Fitting an antibody to a helix-turn-helix protein

A binder at this site has to cover greasy leucine and isoleucine side chains while accommodating the charged and polar groups beside them. The target is a helix-turn-helix protein from Hyphomicrobiales, possibly one domain of it, and the binder is an antibody Fv. All structures and binding changes here come from a computational model, not from measurement.

Target sequence: MRFPDAVAEIRRSLGLTQEQFAEITGTTKRQVAEIETGKANPTVETLQRIAGLFGFSLGFVPRKSSEMQAPKM

Starting design: VH: QVQLVESGGGLVKPGGSLRLSCVSSGFTFSENIMSWVRQAPGGGLEWVANILLNGGNAYYVDSVKGRFTSSRDNTKNSLFLQLNSLRAEDTGIYYCTRMNVQYNNWGQGTLVTVSS VL: DVVLTQSPLSLPVILGQPASISCRSSQSLLDSDGYTYLNWFQQRPGQSPRRLIYKVSNRDSGVPERFSGSGSGTDFTLEISRVEAEDVGIYYCMQALKFPLTFGQGTKVEIK

Computed backbone of the complex, before any changes:
């Protein structure tokens, strides 16, 4: 899953508007919109901070055991 | 069925304190931002606070900042509001809510009266 | 803060007749996601508020079809096509776009 889609899913799953999400995360609604559309390139630190505010973790998800030896490097 | 049950309201003098509680059922409490809304005697509704997941940050209306503190215990499906330095204008019915784009659930409310 | 102004504040109605309540917002309620976040609530005597309409025109589950919402930007309307006795109560608009969430003053609907 691309991280713009993951950010949008966190926001939508919590029932927040982009305005509200921006206020909670200390960003702007323009930044939120650009992150969710892929126009922004936020740092991993920024994404981890956003995820942490809502009780989520940003990370890599292993493939099923038959696929674990071929993660993206 | 979703239920939200508030308690802890009562009569208190100005400057006093109360602790409100809300017990929830019928949804996954730990996955939902929760809110407090109050209703003044004249009927006016005012959003008071949102409480983020895991008992983390809470977001308050300016009139209660520094006086009210909300918290949650996800293992007990419970939401709390500590009311300090109460004023007459804090009098009203306090509702525990799940109020977002997707859901709108309200408890029956608990009455807080601040009077000399 | 977003200020919502309802009109009228008191609305005597006749059973079976239409009724209409206006809500005007001090700022646009359109989010950058393309949706407008104006809700309508009903509070019957002795009960908690209940959401009727969300995002301008979407009825919540179990809300009768006689309730409809419309509007855009800053001007919104709740309509009851044929008032029934159970519609007595106070109606509030609410903006759900930004914090602090804010409500209109309420419109008291009562049978004439």
């Amino acid at each position: 899953m691309r991280f713009p889609d993951a950010v949008a899913e966190i926001r939508r799953s919590l029932g927040l508007t982009q305005e509200q999400f921006a206020e909670i995360t200390g960003t702007t609604k323009r930044q939120v919109a650009e992150i969710e559309t892929g126009k922004a390139n936020p740092t991993v630190e920024t994404l981890q901070r956003i995820a942490g505010l809502f009780g989520f973790s940003l990370g890599f998800v292993p493939r099923k055991s038959s696929e674990m030896q071929a993660p993206k490097m | 069925q979703v239920q939200l049950v508030e308690s802890g309201g009562g009569l208190v003098k100005p400057g006093g304190s109360l602790r409100l509680s809300c017990v929830s059922s019928g949804f996954t409490f730990s996955e939902n931002i929760m809110s407090w809304v109050r209703q003044a005697p004249g009927g006016g509704l005012e959003w008071v606070a949102n409480i983020l997941l895991n008992g983390g940050n809470a977001y308050y209306v300016d009139s209660v900042k520094g006086r009210f503190t909300s918290s949650r215990d996800n293992t007990k499906n419970s939401l709390f509001l500590q009311l300090n330095s109460l004023r007459a204008e804090d009098t009203g019915i306090y509702y525990c809510t799940r109020m977002n784009v997707q859901y709108n659930n309200w408890g029956q409310g608990t009455l807080v009266t601040v009077s000399s | 803060d977003v200020v919502l102004t309802q009109s009228p504040l008191s609305l005597p109605v006749i059973l079976g007749q239409p009724a209409s309540i206006s809500c005007r917002s001090s700022q646009s309620l359109l989010d950058s996601d393309g949706y407008t976040y104006l809700n309508w609530f009903q509070q019957r005597p002795g009960q908690s508020p209940r959401r009727l309409i969300y995002k301008v025109s979407n009825r919540d589950s179990g809300v009768p079809e006689r309730f409809s919402g419309s509007g855009s930007g800053t001007d919104f309307t709740l309509e009851i096509s044929r008032v029934e006795a159970e519609d007595v109560g106070i109606y509030y608009c609410m903006q759900a776009l930004k914090f602090p969430l804010t409500f209109g003053q309420g419109t008291k609907v009562e049978i004439k």

Numbering runs sequentially along each chain. Antibody residues carry VH or VL, and all others belong to the target. Each step is compared with the parent, the best design so far.

1. Problem: What does serine do in place of VL Leu97, a CDR-L3 residue that packs against Glu19 and hydrogen-bonds to Thr17 through backbone? Solution: It is expected to reduce affinity sharply, so the parent stays. The model cannot place the complex reliably. Serine could still make a backbone bond, so the likelier loss is leucine's nonpolar bulk.

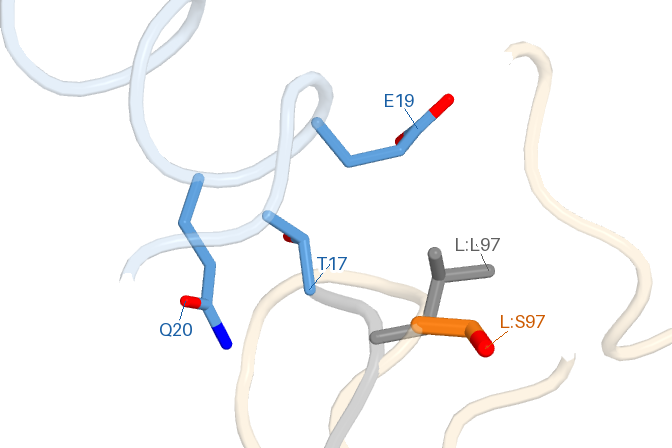
Serine (orange) in place of VL Leu97 (gray), overlaid on the parent's pose, with target Thr17, Glu19 and Gln20 (blue). The close-ups each come from a single predicted structure, whose polar contacts are dashed; the text goes by what most predictions agree on, which may be fewer bonds.

2. Problem: How does methionine fare in place of VH Tyr59, which rests against Glu23 from CDR-H2? Solution: The variant is predicted to bind better and becomes the parent. Methionine keeps Glu23 and also reaches Ile24, although VH Val101 loses its packing and backbone bond with Gly15. A flexible, nonpolar chain probably fits against the isoleucine more easily than a rigid ring.

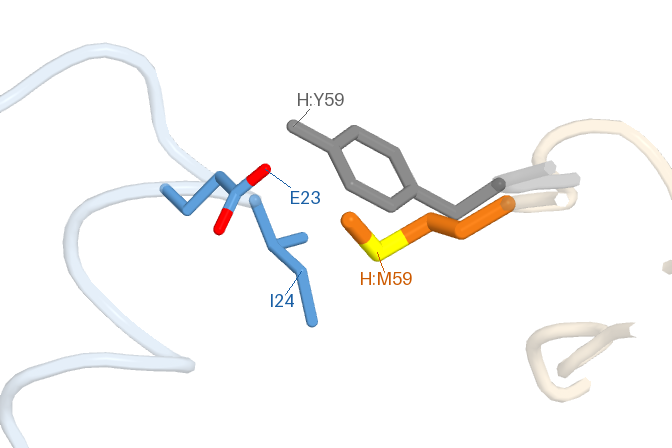
Methionine in place of VH Tyr59, with Glu23 and Ile24.

3. Problem: What follows from leucine in place of VL Tyr37, which packs against Thr17, and histidine in place of VL Leu101, which grazes Gln20? Solution: The calculation strongly disfavors the pair, and it is dropped. With no dependable pose, neither mutation can be singled out.

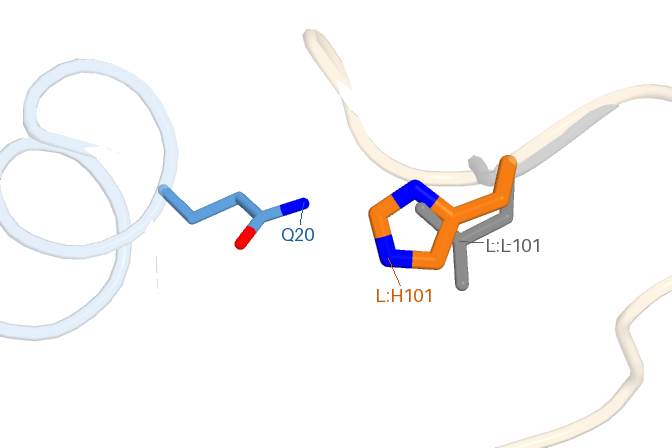
Histidine in place of VL Leu101, overlaid on the parent's pose, with Gln20.

4. Problem: What about phenylalanine in place of both VH Leu53, which contacts Leu14, and VL Tyr37, which contacts Thr17? Solution: This design is predicted to bind much worse and is discarded. Its pose is uncertain. One mutation adds bulk and the other removes a hydroxyl, and either could be responsible.

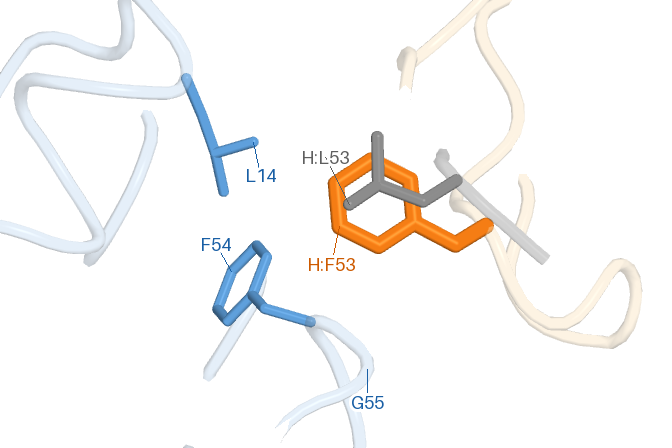
Phenylalanine in place of VH Leu53, with Leu14, Phe54 and Gly55.

5. Problem: How does the contact with Ile24 respond to phenylalanine in place of VH Leu52, which packs there from CDR-H2? Solution: The mutation is expected to reduce affinity, and the parent stands. The ring still meets Ile24 and VH Val101 regains Gly15, but VH Met59 loses Ile24. The larger side chain may crowd the methionine away.

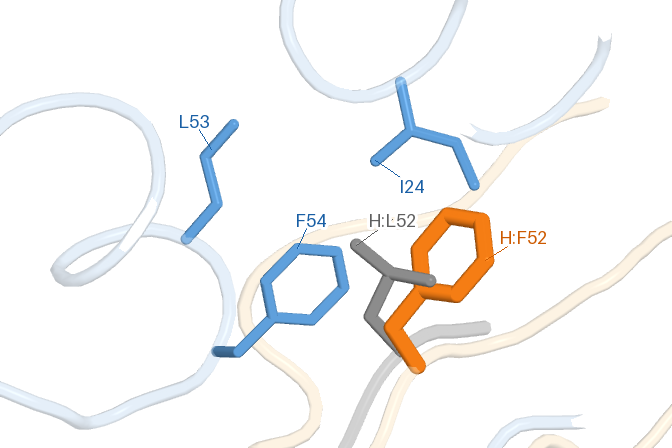
Phenylalanine in place of VH Leu52, with Ile24, Leu53 and Phe54.

6. Problem: What comes of valine in place of VH Ile33, which lies against Leu16, with serine in place of VH Asn57, which brushes Leu53? Solution: Predicted binding is far worse, so neither is kept. No trustworthy pose emerges. Shortening both side chains may leave this nonpolar surface poorly covered.

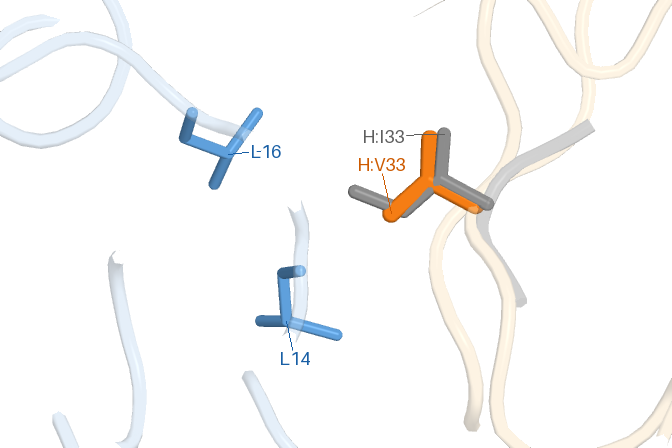
Valine in place of VH Ile33, with Leu14 and Leu16.

7. Problem: What happens with glutamine in place of VH Leu52, which contacts Ile24, and asparagine in place of VL Asp33, which forms a salt bridge with Arg11 and packs and backbone-bonds with Gln18? Solution: A large loss of affinity is expected, and the parent remains. The model settles on no reliable arrangement. Both a polar amide beside isoleucine and a missing charge beside arginine are plausible costs.

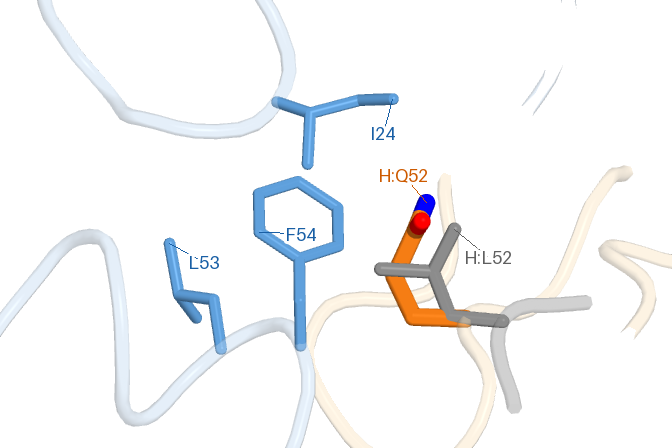
Glutamine in place of VH Leu52, with Ile24, Leu53 and Phe54.

8. Problem: What is the effect of valine in place of VH Leu52, next to Ile24, with leucine in place of VH Asn100, which packs against Gly15 from CDR-H3? Solution: The pair is heavily disfavored by the calculation and set aside. The pose is too uncertain for contacts to explain why.

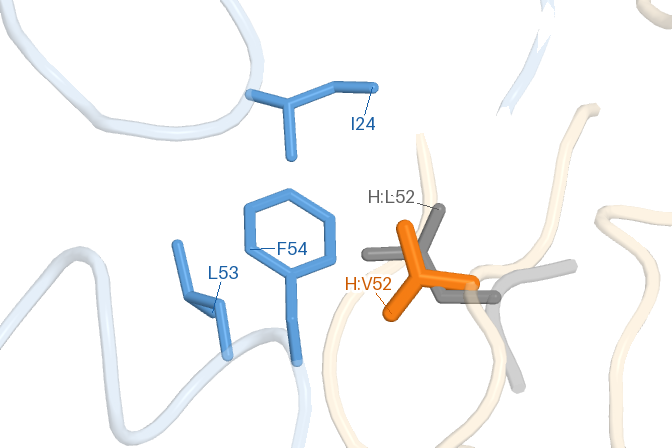
Valine in place of VH Leu52, with Ile24, Leu53 and Phe54.

9. Problem: How does CDR-L3 take serine in place of VL Ala96, backbone-bonded to Gln20, and valine in place of VL Leu97, which packs against Thr17 and Glu19 and backbone-bonds to Thr17 and Gln20? Solution: The variant is predicted to bind worse and goes no further. Serine keeps its bond, while valine retains only the bond to Thr17, a residue VL Asp31 now touches. Valine may be too short, though serine could contribute.

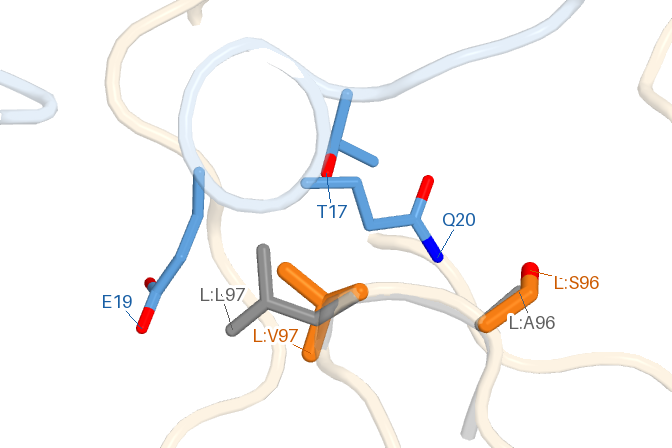
Valine in place of VL Leu97 and serine in place of VL Ala96, with Thr17, Glu19 and Gln20.

10. Problem: What results from threonine in place of VH Leu52, which contacts Ile24, and serine in place of VL Asp31, which bonds to the backbone of Gln18 and Glu19, packs against Gln18 and sits near Glu19's like charge? Solution: The calculation disfavors the pair, leaving the parent unchanged. Serine hydrogen-bonds to Glu19, but threonine only skims Ile24 and Leu53. VH Met59 loses Ile24, and VL Lys98 loses its salt bridge with Glu19. These losses may outweigh the relieved repulsion and new contacts elsewhere.

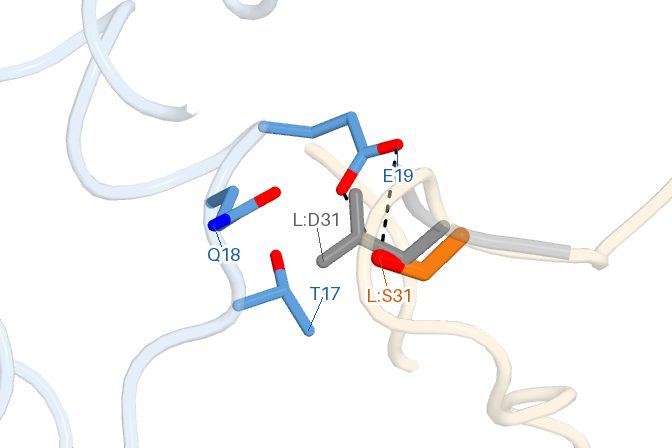
Serine in place of VL Asp31, with Thr17, Gln18 and Glu19.

11. Problem: What about serine in place of VH Asn100, against Gly15, and tyrosine in place of VL Ser32, hydrogen-bonded to Gln18? Solution: Together they are expected to reduce affinity and are not retained. Serine keeps Gly15, while tyrosine trades Gln18 for Lys29, Arg30 and Ala33. CDR-H3 gains contacts, but VL Asp33 loses its Arg11 salt bridge and VH Met59 loses Ile24, perhaps the greater cost.

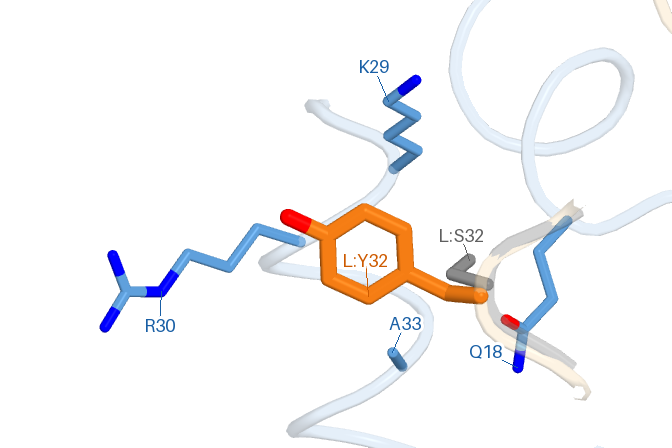
Tyrosine in place of VL Ser32, with Gln18, Lys29, Arg30 and Ala33.

12. Problem: How does the design fare with tyrosine in place of VH Asn100, against Gly15, and asparagine in place of VL Tyr37, against Thr17? Solution: The pair is expected to enhance affinity greatly and becomes the parent. The new tyrosine covers Gly15 and Leu16 and hydrogen-bonds to Gln20, while the asparagine scarcely reaches Thr17. VH Val101 gains Leu14, and VL Asp31 shifts from Gln18 and Glu19 to Thr17. A ring with a polar tip plausibly suits this mixed surface, but the mutations share the credit.

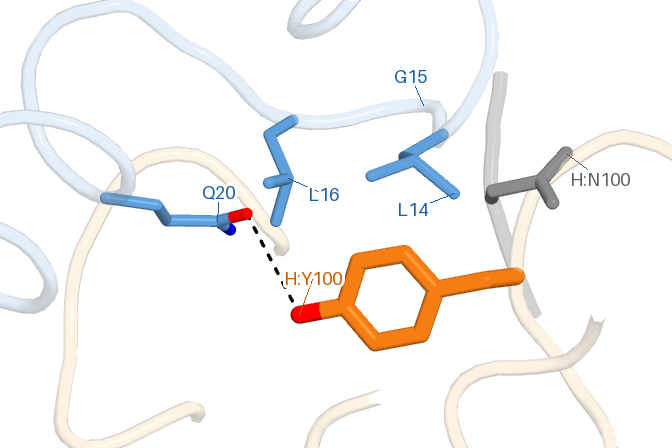
Tyrosine in place of VH Asn100, with Leu14, Gly15, Leu16 and Gln20.

13. Problem: What does tryptophan do in place of VL Asp33, a CDR-L1 residue that now forms salt bridges with Arg11 and Arg12? Solution: It is predicted to bind far worse, so aspartate stays. No credible pose is found. A bulky, neutral ring presumably cannot replace a carboxylate beside two positive charges.

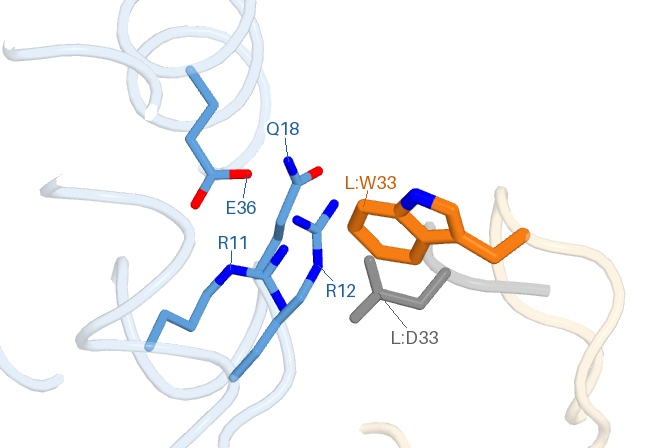
Tryptophan in place of VL Asp33, overlaid on the parent's pose, with Arg11, Arg12, Gln18 and Glu36.

14. Problem: And what of isoleucine in place of VL Asp33, the partner of those same arginines? Solution: The calculation strongly disfavors it, and the parent holds. Isoleucine makes only glancing contact with Arg11. Both salt bridges vanish, as does the bond from VH Tyr100 to Gln20. Since the smaller replacement also fares badly, lost charge is the likely common cause.

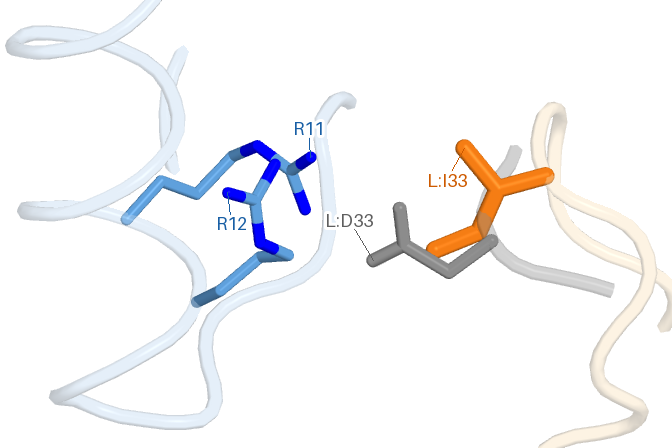
Isoleucine in place of VL Asp33, with Arg11 and Arg12.

15. Problem: What follows from tyrosine in place of VH Met59, which contacts Glu23 and Ile24, and glutamine in place of VH Tyr100, which contacts Gly15, Leu16 and Gln20? Solution: Predicted binding is worse, and both are dropped. Tyrosine reaches only Glu23, glutamine just brushes Leu14, and VH Val101 loses Leu14. Reduced packing at both positions probably contributes.

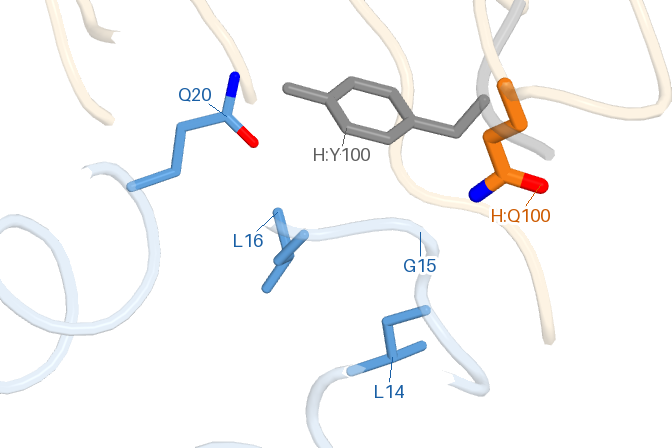
Glutamine in place of VH Tyr100, with Leu14, Gly15, Leu16 and Gln20.

16. Problem: How does asparagine fare in place of VL Leu97, which packs against Thr17 and Glu19 and backbone-bonds to Thr17? Solution: Affinity is expected to fall steeply, so leucine remains. The complex cannot be placed with confidence. Asparagine is near leucine in size, suggesting that nonpolar character matters too.

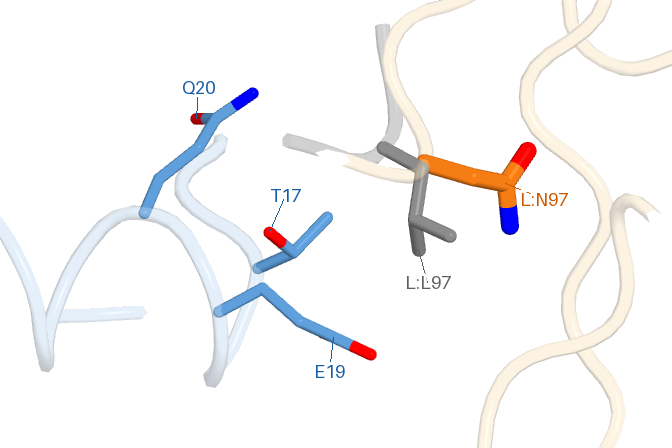
Asparagine in place of VL Leu97, overlaid on the parent's pose, with Thr17, Glu19 and Gln20.

The best design comes from step 12 and carries VH Met59, VH Tyr100 and VL Asn37. It is predicted to bind far better than the start, with moderate confidence in the modelled interface.

Final design: VH: QVQLVESGGGLVKPGGSLRLSCVSSGFTFSENIMSWVRQAPGGGLEWVANILLNGGNAMYVDSVKGRFTSSRDNTKNSLFLQLNSLRAEDTGIYYCTRMYVQYNNWGQGTLVTVSS VL: DVVLTQSPLSLPVILGQPASISCRSSQSLLDSDGYTNLNWFQQRPGQSPRRLIYKVSNRDSGVPERFSGSGSGTDFTLEISRVEAEDVGIYYCMQALKFPLTFGQGTKVEIK

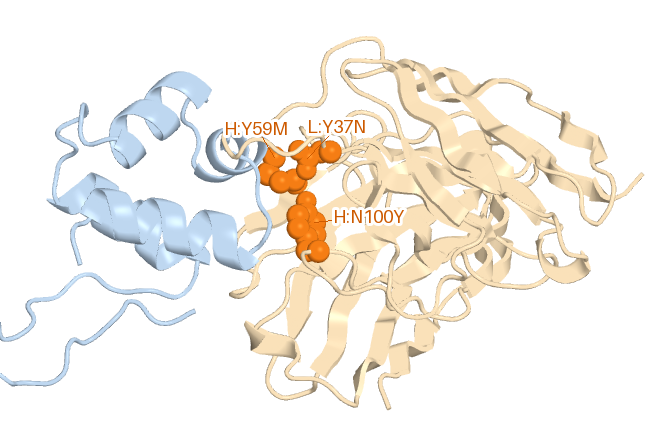
The final complex, with the target pale blue, the binder pale orange and the side chains that differ from the start as orange spheres.

The predictions favor nonpolar cover of Leu14, Leu16 and Ile24, supplied by VH Ile33, VH Leu52, VH Leu53, VH Met59 and VH Val101, with VL Phe99 alongside. They also favor VH Tyr100, which combines packing with a bond to Gln20, though only tested in company with VL Asn37. On the polar side, they favor the negative charge of VL Asp33 facing Arg11 and Arg12, and VL Leu97 against Thr17 and Glu19.

The clearest things to avoid, by the calculation, are uncharged nonpolar replacements for VL Asp33, polar replacements for VL Leu97 and phenylalanine in place of VH Leu52. Smaller or polar replacements for VH Leu52 are also disfavored, but that evidence comes only from paired mutations.